# Editing a Minibinder, One Trial at a Time: Regulator of Nucleoside Diphosphate Kinase

The target is the regulator of nucleoside diphosphate kinase from Cyclobacteriaceae. Every structure and every binding effect described here is computed, not measured in a laboratory.

Target sequence: MQEPIMVTTSIYDFIKDRIRRKRVTPAEEQLLTAELQTAKQVVSRELPENVVKVGSRVSIKDHTLGIEKEYHFVGMGKSKPSKGRYAIDSSIALATLGRKEGNVIDWTFDDSMRKIEILSVKNTV

Starting minibinder, the first parent: SAYVDSVRRQYKAFGWSYKQVRQGAKNQIRITRRKLRSGKYSGREVRSLRRALRELQRMLRAARQLIREAQ

A model of the two together, with the target as the first chain:
């Protein structure tokens, strides 16, 4: 069983709205619906330094291909993938927001189980 | 092909370039072949490793195709 994600109420509501409006894939909907059932909603100052949030720089490993990539998670409309900036509605952001450094996420992508690991979370510039 | 579409979707979902997928697949093929040569694995495990190897090889070909098309 995965640990509950920890998010602000605004991010919780954002994810819930994405699901309600069908703005996520079926695999994302399955993952996010389960995560919201046990999510811990907190105020921003209560988010630990090792939790993925808006503004985080996150290193993530895919265990199928051994690929490691750093993501800078940014707000809606600020995506610039060529600069490593991914908005919070991107697939990788939705899968990792509210999770702690060291978490491993299992989900179905293209009918196969993928294992994504959060290697590090940096929340200071 | 289905694997070409999968590599495109991985780029969209995770931001992995076609070159990153190519290199990742090459590395994992090397690792999987080493495991198969080791003799450490049982029949079920060997069948699983061979299946994974075939999938990686298909993904490598798809990534190479996408790289060629972009040149």
């Amino acid at each position: 069983m995965q640990e509950p994600i920890m998010v602000t109420t605004s991010i919780y509501d954002f994810i819930k709205d994405r699901i309600r409006r069908k703005r996520v894939t079926p695999a994302e909907e399955q993952l996010l619906t389960a995560e919201l059932q046990t999510a811990k909603q907190v105020v921003s100052r209560e988010l630990p330094e090792n939790v993925v949030k808006v503004g985080s720089r996150v290193s993530i490993k895919d265990h199928t291909l051994g690929i490691e990539k750093e993501y800078h998670f940014v707000g809606m409309g600020k995506s610039k993938p060529s600069k490593g900036r991914y908005a919070i509605d991107s697939s990788i952001a939705l899968a990792t927001l509210g999770r702690k450094e060291g978490n491993v996420i299992d989900w179905t992508f293209d009918d196969s189980m993928r294992k994504i690991e959060i290697l590090s979370v940096k929340n200071t510039v | 092909s289905a694997y070409v579409d999968s590599v495109r979707r991985q780029y969209k979902a995770f931001g992995w370039s076609y070159k990153q997928v190519r290199q990742g697949a090459k590395n994992q093929i090397r690792i999987t072949r080493r495991k198969l040569r080791s003799g450490k694995y049982s029949g079920r495990e060997v069948r699983s490793l061979r299946r994974a190897l075939r999938e990686l090889q298909r993904m490598l070909r798809a990534a190479r195709q996408l790289i060629r098309e972009a040149q």

## Trial 1: A13T/Q28P/L56F

Three mutations arrive together, one in each of the binder's helices. In the parent, Ala13 on helix 1 shares a backbone-to-backbone hydrogen bond with the target's Ile92 and rests against its Phe109. Gln28 on helix 2 lies against the target's Leu65, and Leu56 on helix 3 makes only slight contact with Thr64 and Leu65.

Engineered into the parent, the A13T/Q28P/L56F combination is predicted to loosen binding to the target, by a large margin. The parent stays. The model cannot place the new complex with confidence, so no new contacts can be read. Proline is a poor fit inside a helix, which may contribute, but the trial cannot separate the three mutations.

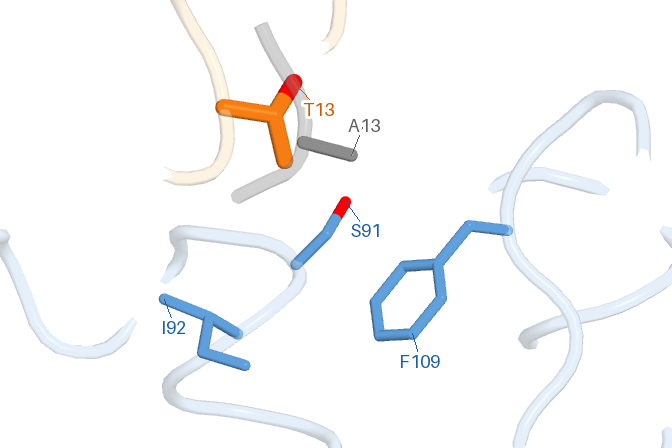
Close-up of A13T, with the old side chain in gray, the new one in orange and the target's Ser91, Ile92 and Phe109 in blue. Each close-up shows one of several predicted models, with close polar atoms joined by dashes; the text counts only contacts that most of the models share.

## Trial 2: Q10N

Gln10 sits on helix 1 of the binder, where its side chain lies along the target's Phe109. Asparagine keeps the same amide group on a shorter side chain.

Q10N is likely, relative to the parent, detrimental to binding the target, according to the prediction. The parent stays. Asn10 forms a hydrogen bond to the target's Arg114 but no longer covers Phe109. Elsewhere, the binder's Phe14 loses contact with the target's Trp107, and its Trp16 loses contact with Arg114. The shorter side chain probably gives up more surface contact than the new hydrogen bond repays.

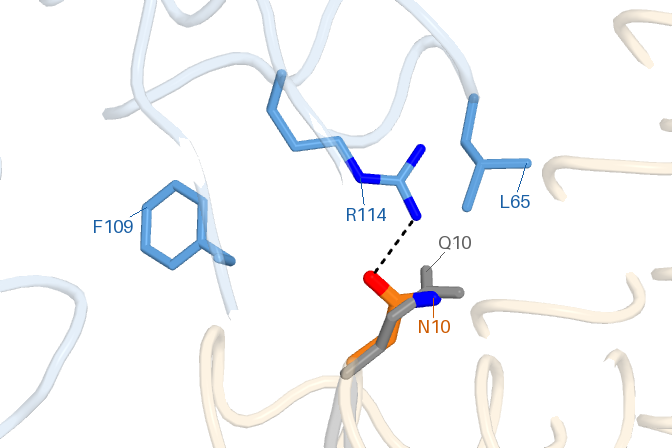
Close-up of Q10N, with the target's Leu65, Phe109 and Arg114.

## Trial 3: L56E

Leu56, on helix 3 of the binder, grazes the target's Thr64 and Leu65. Glutamate puts a negative charge in place of a greasy side chain.

The predicted consequence of L56E: weakened binding. The parent stays. Glu56 has no lasting contact with the target, and the binder's Phe14 loses its contact with Trp107. A charged group has little to gain beside a hydrophobic residue such as Leu65, which is a likely reason for the loss.

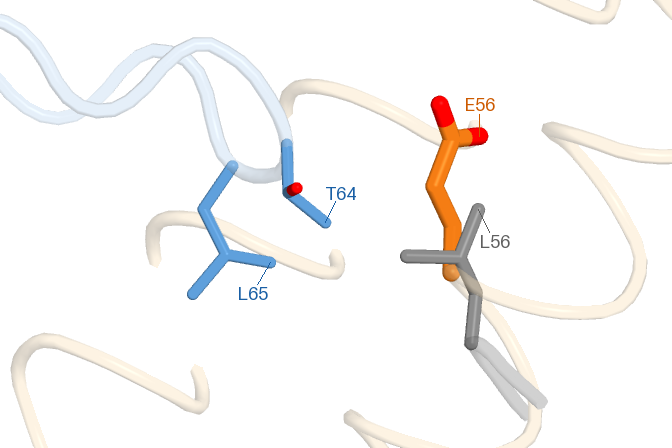
Close-up of L56E, with the target's Thr64 and Leu65.

## Trial 4: Q20E

Gln20 is on helix 2 of the binder, with only a light touch on the target's Ile67. The target's Lys69 is nearby. Glutamate is almost the same size as glutamine but carries a negative charge.

With the parent as the baseline, Q20E is predicted to raise affinity for the target. The mutation is kept, and the design carrying it becomes the parent. Glu20 now forms a salt bridge with Lys69, and the backbone of the binder's Gly15 gains a hydrogen bond to the same lysine. Two contacts disappear, Phe14 with Trp107 and Trp16 with Arg114. The pairing of opposite charges plausibly outweighs them.

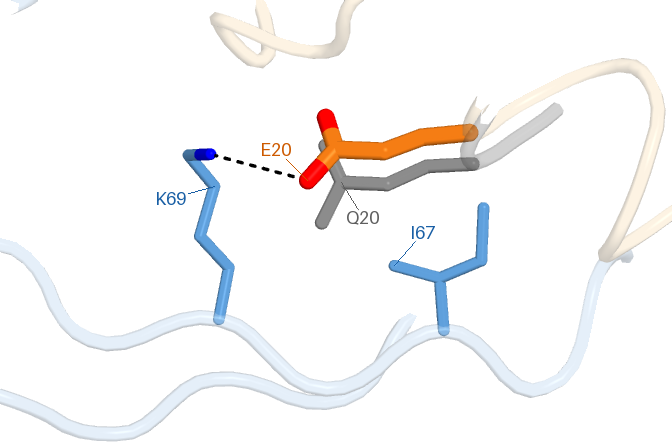
Close-up of Q20E, with the target's Ile67 and Lys69.

## Trial 5: F14W

Phe14 lies near the end of helix 1. Its side chain presses against the target's Ile92, Phe109 and Arg114, while its backbone makes a hydrogen bond to Tyr71. Tryptophan is also aromatic, but larger.

Engineered into the parent, the F14W mutation is predicted to loosen binding to the target. The parent stays. Trp14 keeps all of those contacts, including the backbone hydrogen bond, and adds Ile116. The contacts therefore do not explain the loss; the extra bulk may carry a cost that they do not show.

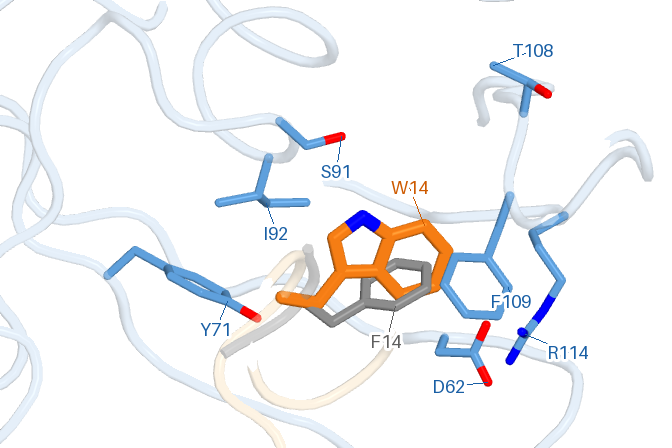
Close-up of F14W, with the target's Asp62, Tyr71, Ser91, Ile92, Thr108, Phe109 and Arg114.

## Trial 6: Q28H

Gln28, on helix 2 of the binder, rests against the target's Leu65. Histidine replaces its flexible chain with a polar ring.

Q28H is likely, relative to the parent, highly detrimental to binding the target, as modelled. The parent stays. The predicted placement of the complex is too uncertain to interpret, so there is no contact-level explanation for this large drop.

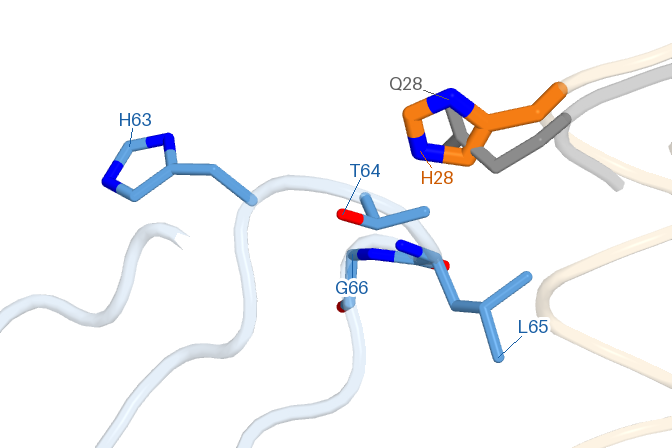
Close-up of Q28H, with the target's His63, Thr64, Leu65 and Gly66.

## Trial 7: R9Y/G15Q/M59S

In the parent, Arg9 on helix 1 forms a salt bridge with the target's Asp110. Gly15, in the loop after that helix, offers its backbone to Lys69 in a hydrogen bond. Met59 on helix 3 covers the target's Thr64 and Leu65. All three residues change at once.

The predicted consequence of R9Y/G15Q/M59S: greatly weakened binding. The parent stays. Again the model settles on no reliable arrangement. Tyrosine cannot supply arginine's positive charge, and serine is much smaller and more polar than methionine, so either change could hurt; the trial does not show which mutation matters most.

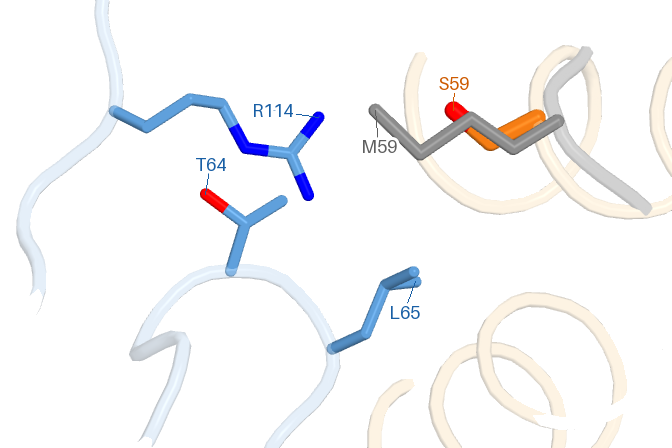
Close-up of M59S, with the variant laid onto the earlier design's pose and the target's Thr64, Leu65 and Arg114 shown.

## Trial 8: W16F

Trp16 is in the loop between helices 1 and 2 of the binder, in contact with the target's Asp62, Leu65 and Ile67. Phenylalanine keeps an aromatic ring but takes up less room.

With the parent as the baseline, W16F is predicted to raise affinity for the target. The mutation is kept, giving a new parent. Phe16 holds the same three contacts and adds Lys69. A smaller aromatic ring seems to suit this patch better.

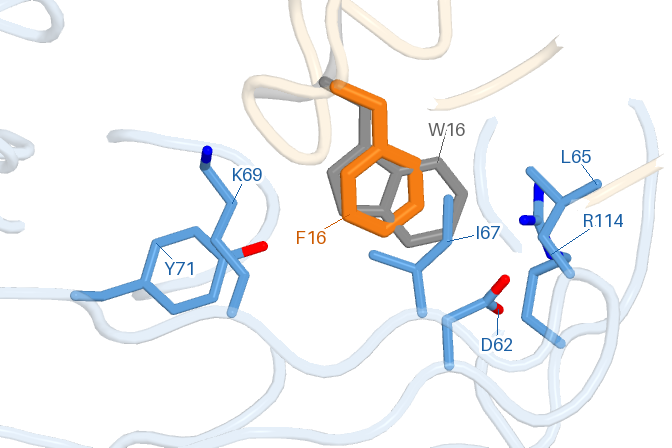
Close-up of W16F, with the target's Asp62, Leu65, Ile67, Lys69, Tyr71 and Arg114.

## Trial 9: V7Q

Val7 is on helix 1 of the binder and has no lasting contact with the target. Glutamine is longer and polar.

Engineered into the parent, the V7Q mutation is predicted to tighten binding to the target. It is kept, and the parent is updated. Gln7 makes no lasting contact either. The one recorded gain is at the binder's Gln10, which again lies against the target's Phe109. Any benefit appears to be indirect, and the contacts do not show how it arises.

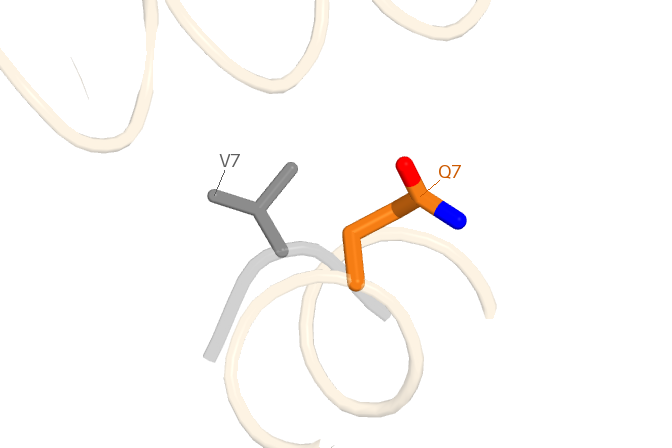
Close-up of V7Q, where no target residue is close enough to be drawn.

## Trial 10: V21A

Val21, on helix 2 of the binder, sits against the target's Leu65. Alanine is also nonpolar, but smaller.

V21A is likely, relative to the parent, neutral for binding the target, by this prediction. The parent stays. Ala21 keeps only faint contact with Leu65 and Ile67, and the salt bridge between the binder's Glu20 and Lys69 is no longer seen. Why these losses leave the prediction level is not clear from the contacts.

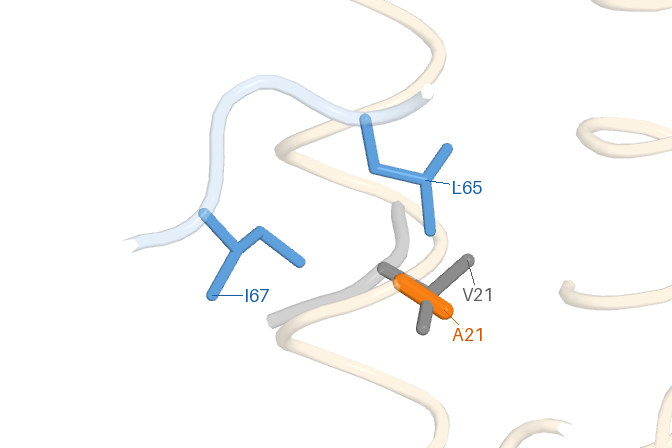
Close-up of V21A, with the target's Leu65 and Ile67.

## Trial 11: F14L/G24A/Q28R

In the parent, Phe14 touches the target's Ile92, Phe109, Arg114 and Ile116, and its backbone bonds to Tyr71. On helix 2, Gly24 only just reaches Leu65, while Gln28 lies against that same leucine. All three binder residues change together.

The predicted consequence of F14L/G24A/Q28R: strengthened binding. All three mutations are carried into the new parent. Leu14 keeps Phe109, Arg114 and the backbone hydrogen bond but gives up both isoleucines. Ala24 now covers Leu65 and Ile67, and Arg28 still rests on Leu65. The binder's Ser6 and Gln10 each gain a hydrogen bond to Asp111. Alanine's added methyl group may help on this nonpolar patch, but the credit cannot be divided among the three.

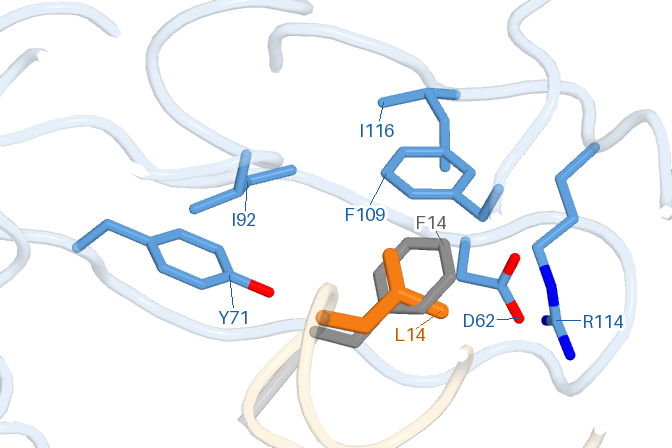
Close-up of F14L, with the target's Asp62, Tyr71, Ile92, Phe109, Arg114 and Ile116.

## Trial 12: L14Y

Leu14, on helix 1, contacts the target's Phe109 and Arg114, with its backbone bonded to Tyr71. Tyrosine brings back an aromatic ring and adds a hydroxyl group.

With the parent as the baseline, L14Y is predicted to lower affinity for the target substantially. The parent stays. Tyr14 keeps the earlier contacts and gains a hydrogen bond to Asp62, and the binder's Glu20 now reaches Ile67. However, Ser6 and Gln10 lose their hydrogen bonds to Asp111. Those losses may contribute, though they hardly seem enough to account for so large a drop.

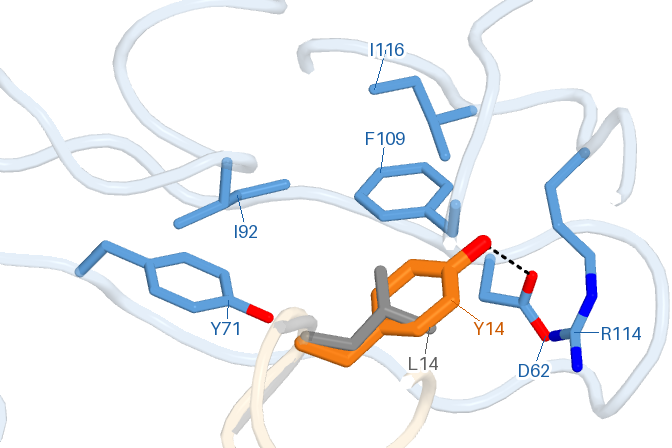
Close-up of L14Y, with the target's Asp62, Tyr71, Ile92, Phe109, Arg114 and Ile116.

## Trial 13: S6E

Ser6, near the start of helix 1, forms hydrogen bonds to the target's Asp110 and Asp111. Glutamate is longer and negatively charged.

Engineered into the parent, the S6E mutation is predicted to loosen binding to the target, and by a wide margin. The parent stays. Glu6 has no lasting contact. Nearby, the binder's Arg9 no longer lies against Asp110, Gln10 loses its bond to Asp111, and Leu14 moves off Phe109. Repulsion between glutamate and the two aspartates is the likely reason.

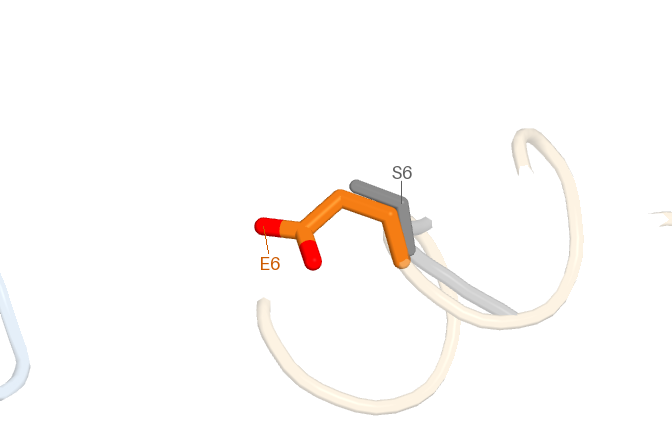
Close-up of S6E, with the old binder laid onto the new pose and no target residue close enough to be drawn.

## Trial 14: F16L

Phe16, in the loop between helices 1 and 2, touches the target's Asp62, Leu65, Ile67 and Lys69. Leucine is hydrophobic too, but has no ring.

F16L is likely, relative to the parent, highly detrimental to binding the target, as computed. The parent stays. Leu16 retains only Ile67, so the loss of the ring's broad contact probably matters.

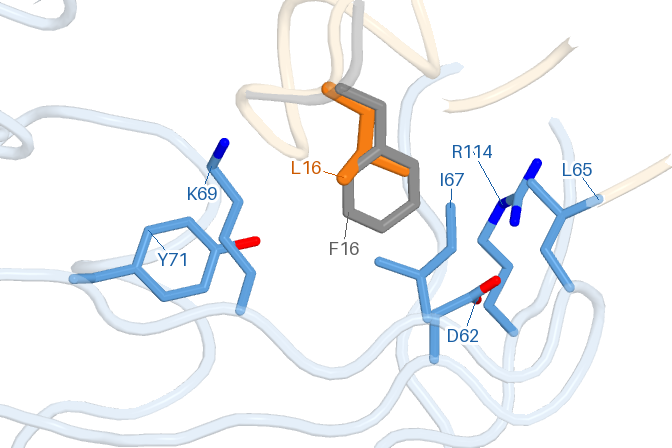
Close-up of F16L, with the target's Asp62, Leu65, Ile67, Lys69, Tyr71 and Arg114.

## Trial 15: A24L

Ala24, on helix 2 of the binder, fits against the target's Leu65 and Ile67. Leucine is nonpolar as well, but considerably larger.

The predicted consequence of A24L: severely weakened binding. The parent stays. The binder is modelled in a different pose, with Leu24 now against the target's Asp13. The larger side chain may not fit where alanine did.

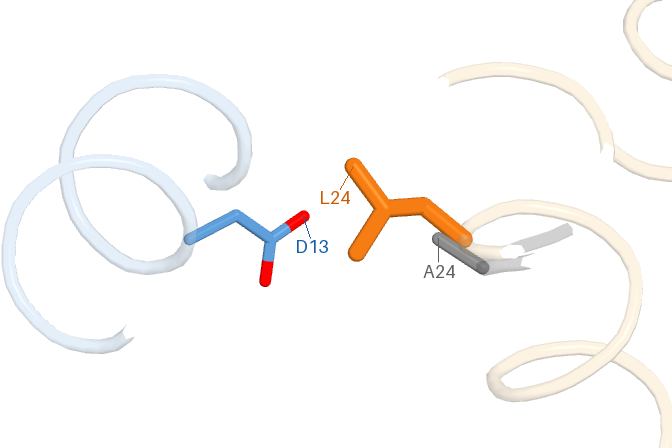
Close-up of A24L, with the old binder laid onto the new pose and the target's Asp13 shown.

## Trial 16: F16Y

Phe16 is changed again, with the same four target contacts at stake: Asp62, Leu65, Ile67 and Lys69. Tyrosine keeps the ring and adds a hydroxyl group.

With the parent as the baseline, F16Y is predicted to keep affinity for the target about level. The parent stays. Tyr16 preserves all four contacts and adds a hydrogen bond to Asp62. Meanwhile, the binder's Gln10 loses a hydrogen bond to Ser112, and Glu20 loses its salt bridge with Lys69. Gains and losses may roughly cancel.

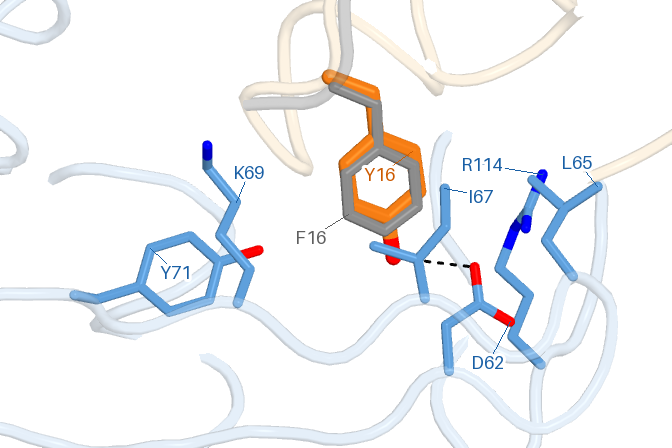
Close-up of F16Y, with the target's Asp62, Leu65, Ile67, Lys69, Tyr71 and Arg114.

## Trial 17: F16I

The same loop residue, Phe16, now becomes isoleucine, which is hydrophobic and branched but has no ring.

Engineered into the parent, the F16I mutation is predicted to loosen binding to the target. The parent stays. Ile16 keeps only Ile67 of the four contacts, although the binder's Tyr11 gains Leu65. As with leucine, losing the aromatic ring is the likely problem.

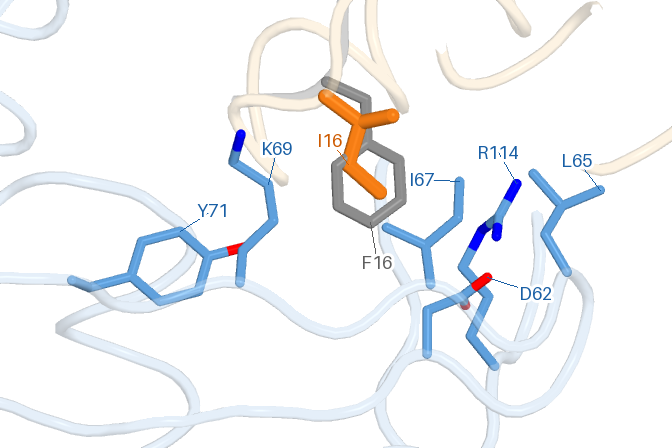
Close-up of F16I, with the target's Asp62, Leu65, Ile67, Lys69, Tyr71 and Arg114.

## The final design

The best design overall is the parent formed in Trial 11. It carries V7Q, F14L, W16F, Q20E, G24A and Q28R, and is predicted to bind far better than the starting design.

Final minibinder: SAYVDSQRRQYKALGFSYKEVRQAAKNRIRITRRKLRSGKYSGREVRSLRRALRELQRMLRAARQLIREAQ

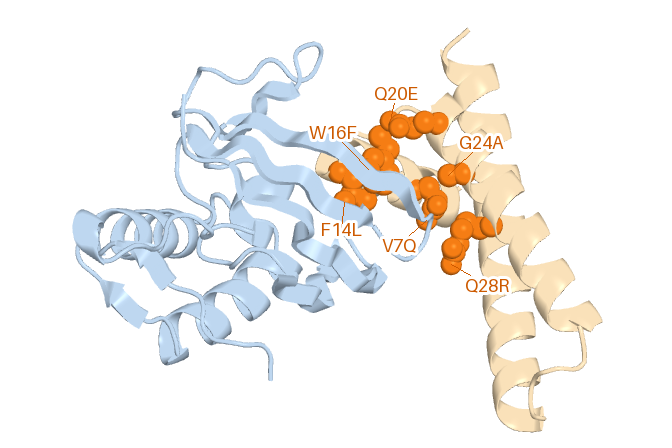
The whole final complex, with the target in pale blue, the binder in pale orange and the side chains that differ from the start as orange spheres.

## What this target wants from a binder

The predictions favor an interface with a polar edge and a hydrophobic center. At the edge, the target's Asp110 and Asp111 call for hydrogen-bonding or positively charged partners. Ser6 and Arg9 fill those roles, and a negative charge at position 6 is strongly disfavored. Gln10 has the length to cover Phe109 and also bond to Asp111, Ser112 and Arg114; shortening it to asparagine is predicted to cost affinity.

At the center, position 16 needs an aromatic ring over Asp62, Leu65, Ile67 and Lys69. Phenylalanine is favored over tryptophan, tyrosine does about as well as phenylalanine, and leucine and isoleucine fall short. At position 14, tryptophan does worse than phenylalanine, and tyrosine much worse than leucine. Leucine itself is only known to work alongside G24A and Q28R.

On helix 2, a negative charge at position 20 suits Lys69. Position 24 favors a small side chain: alanine is accepted as part of a combination, while leucine is strongly disfavored. Position 21 tolerates either valine or alanine. At position 28, glutamine and arginine can both rest on Leu65, whereas histidine is predicted to be very harmful.

On helix 3, a negative charge at position 56 is best avoided. Met59 covers Thr64 and Leu65, and keeping it is sensible, though its replacement was tried only alongside other mutations.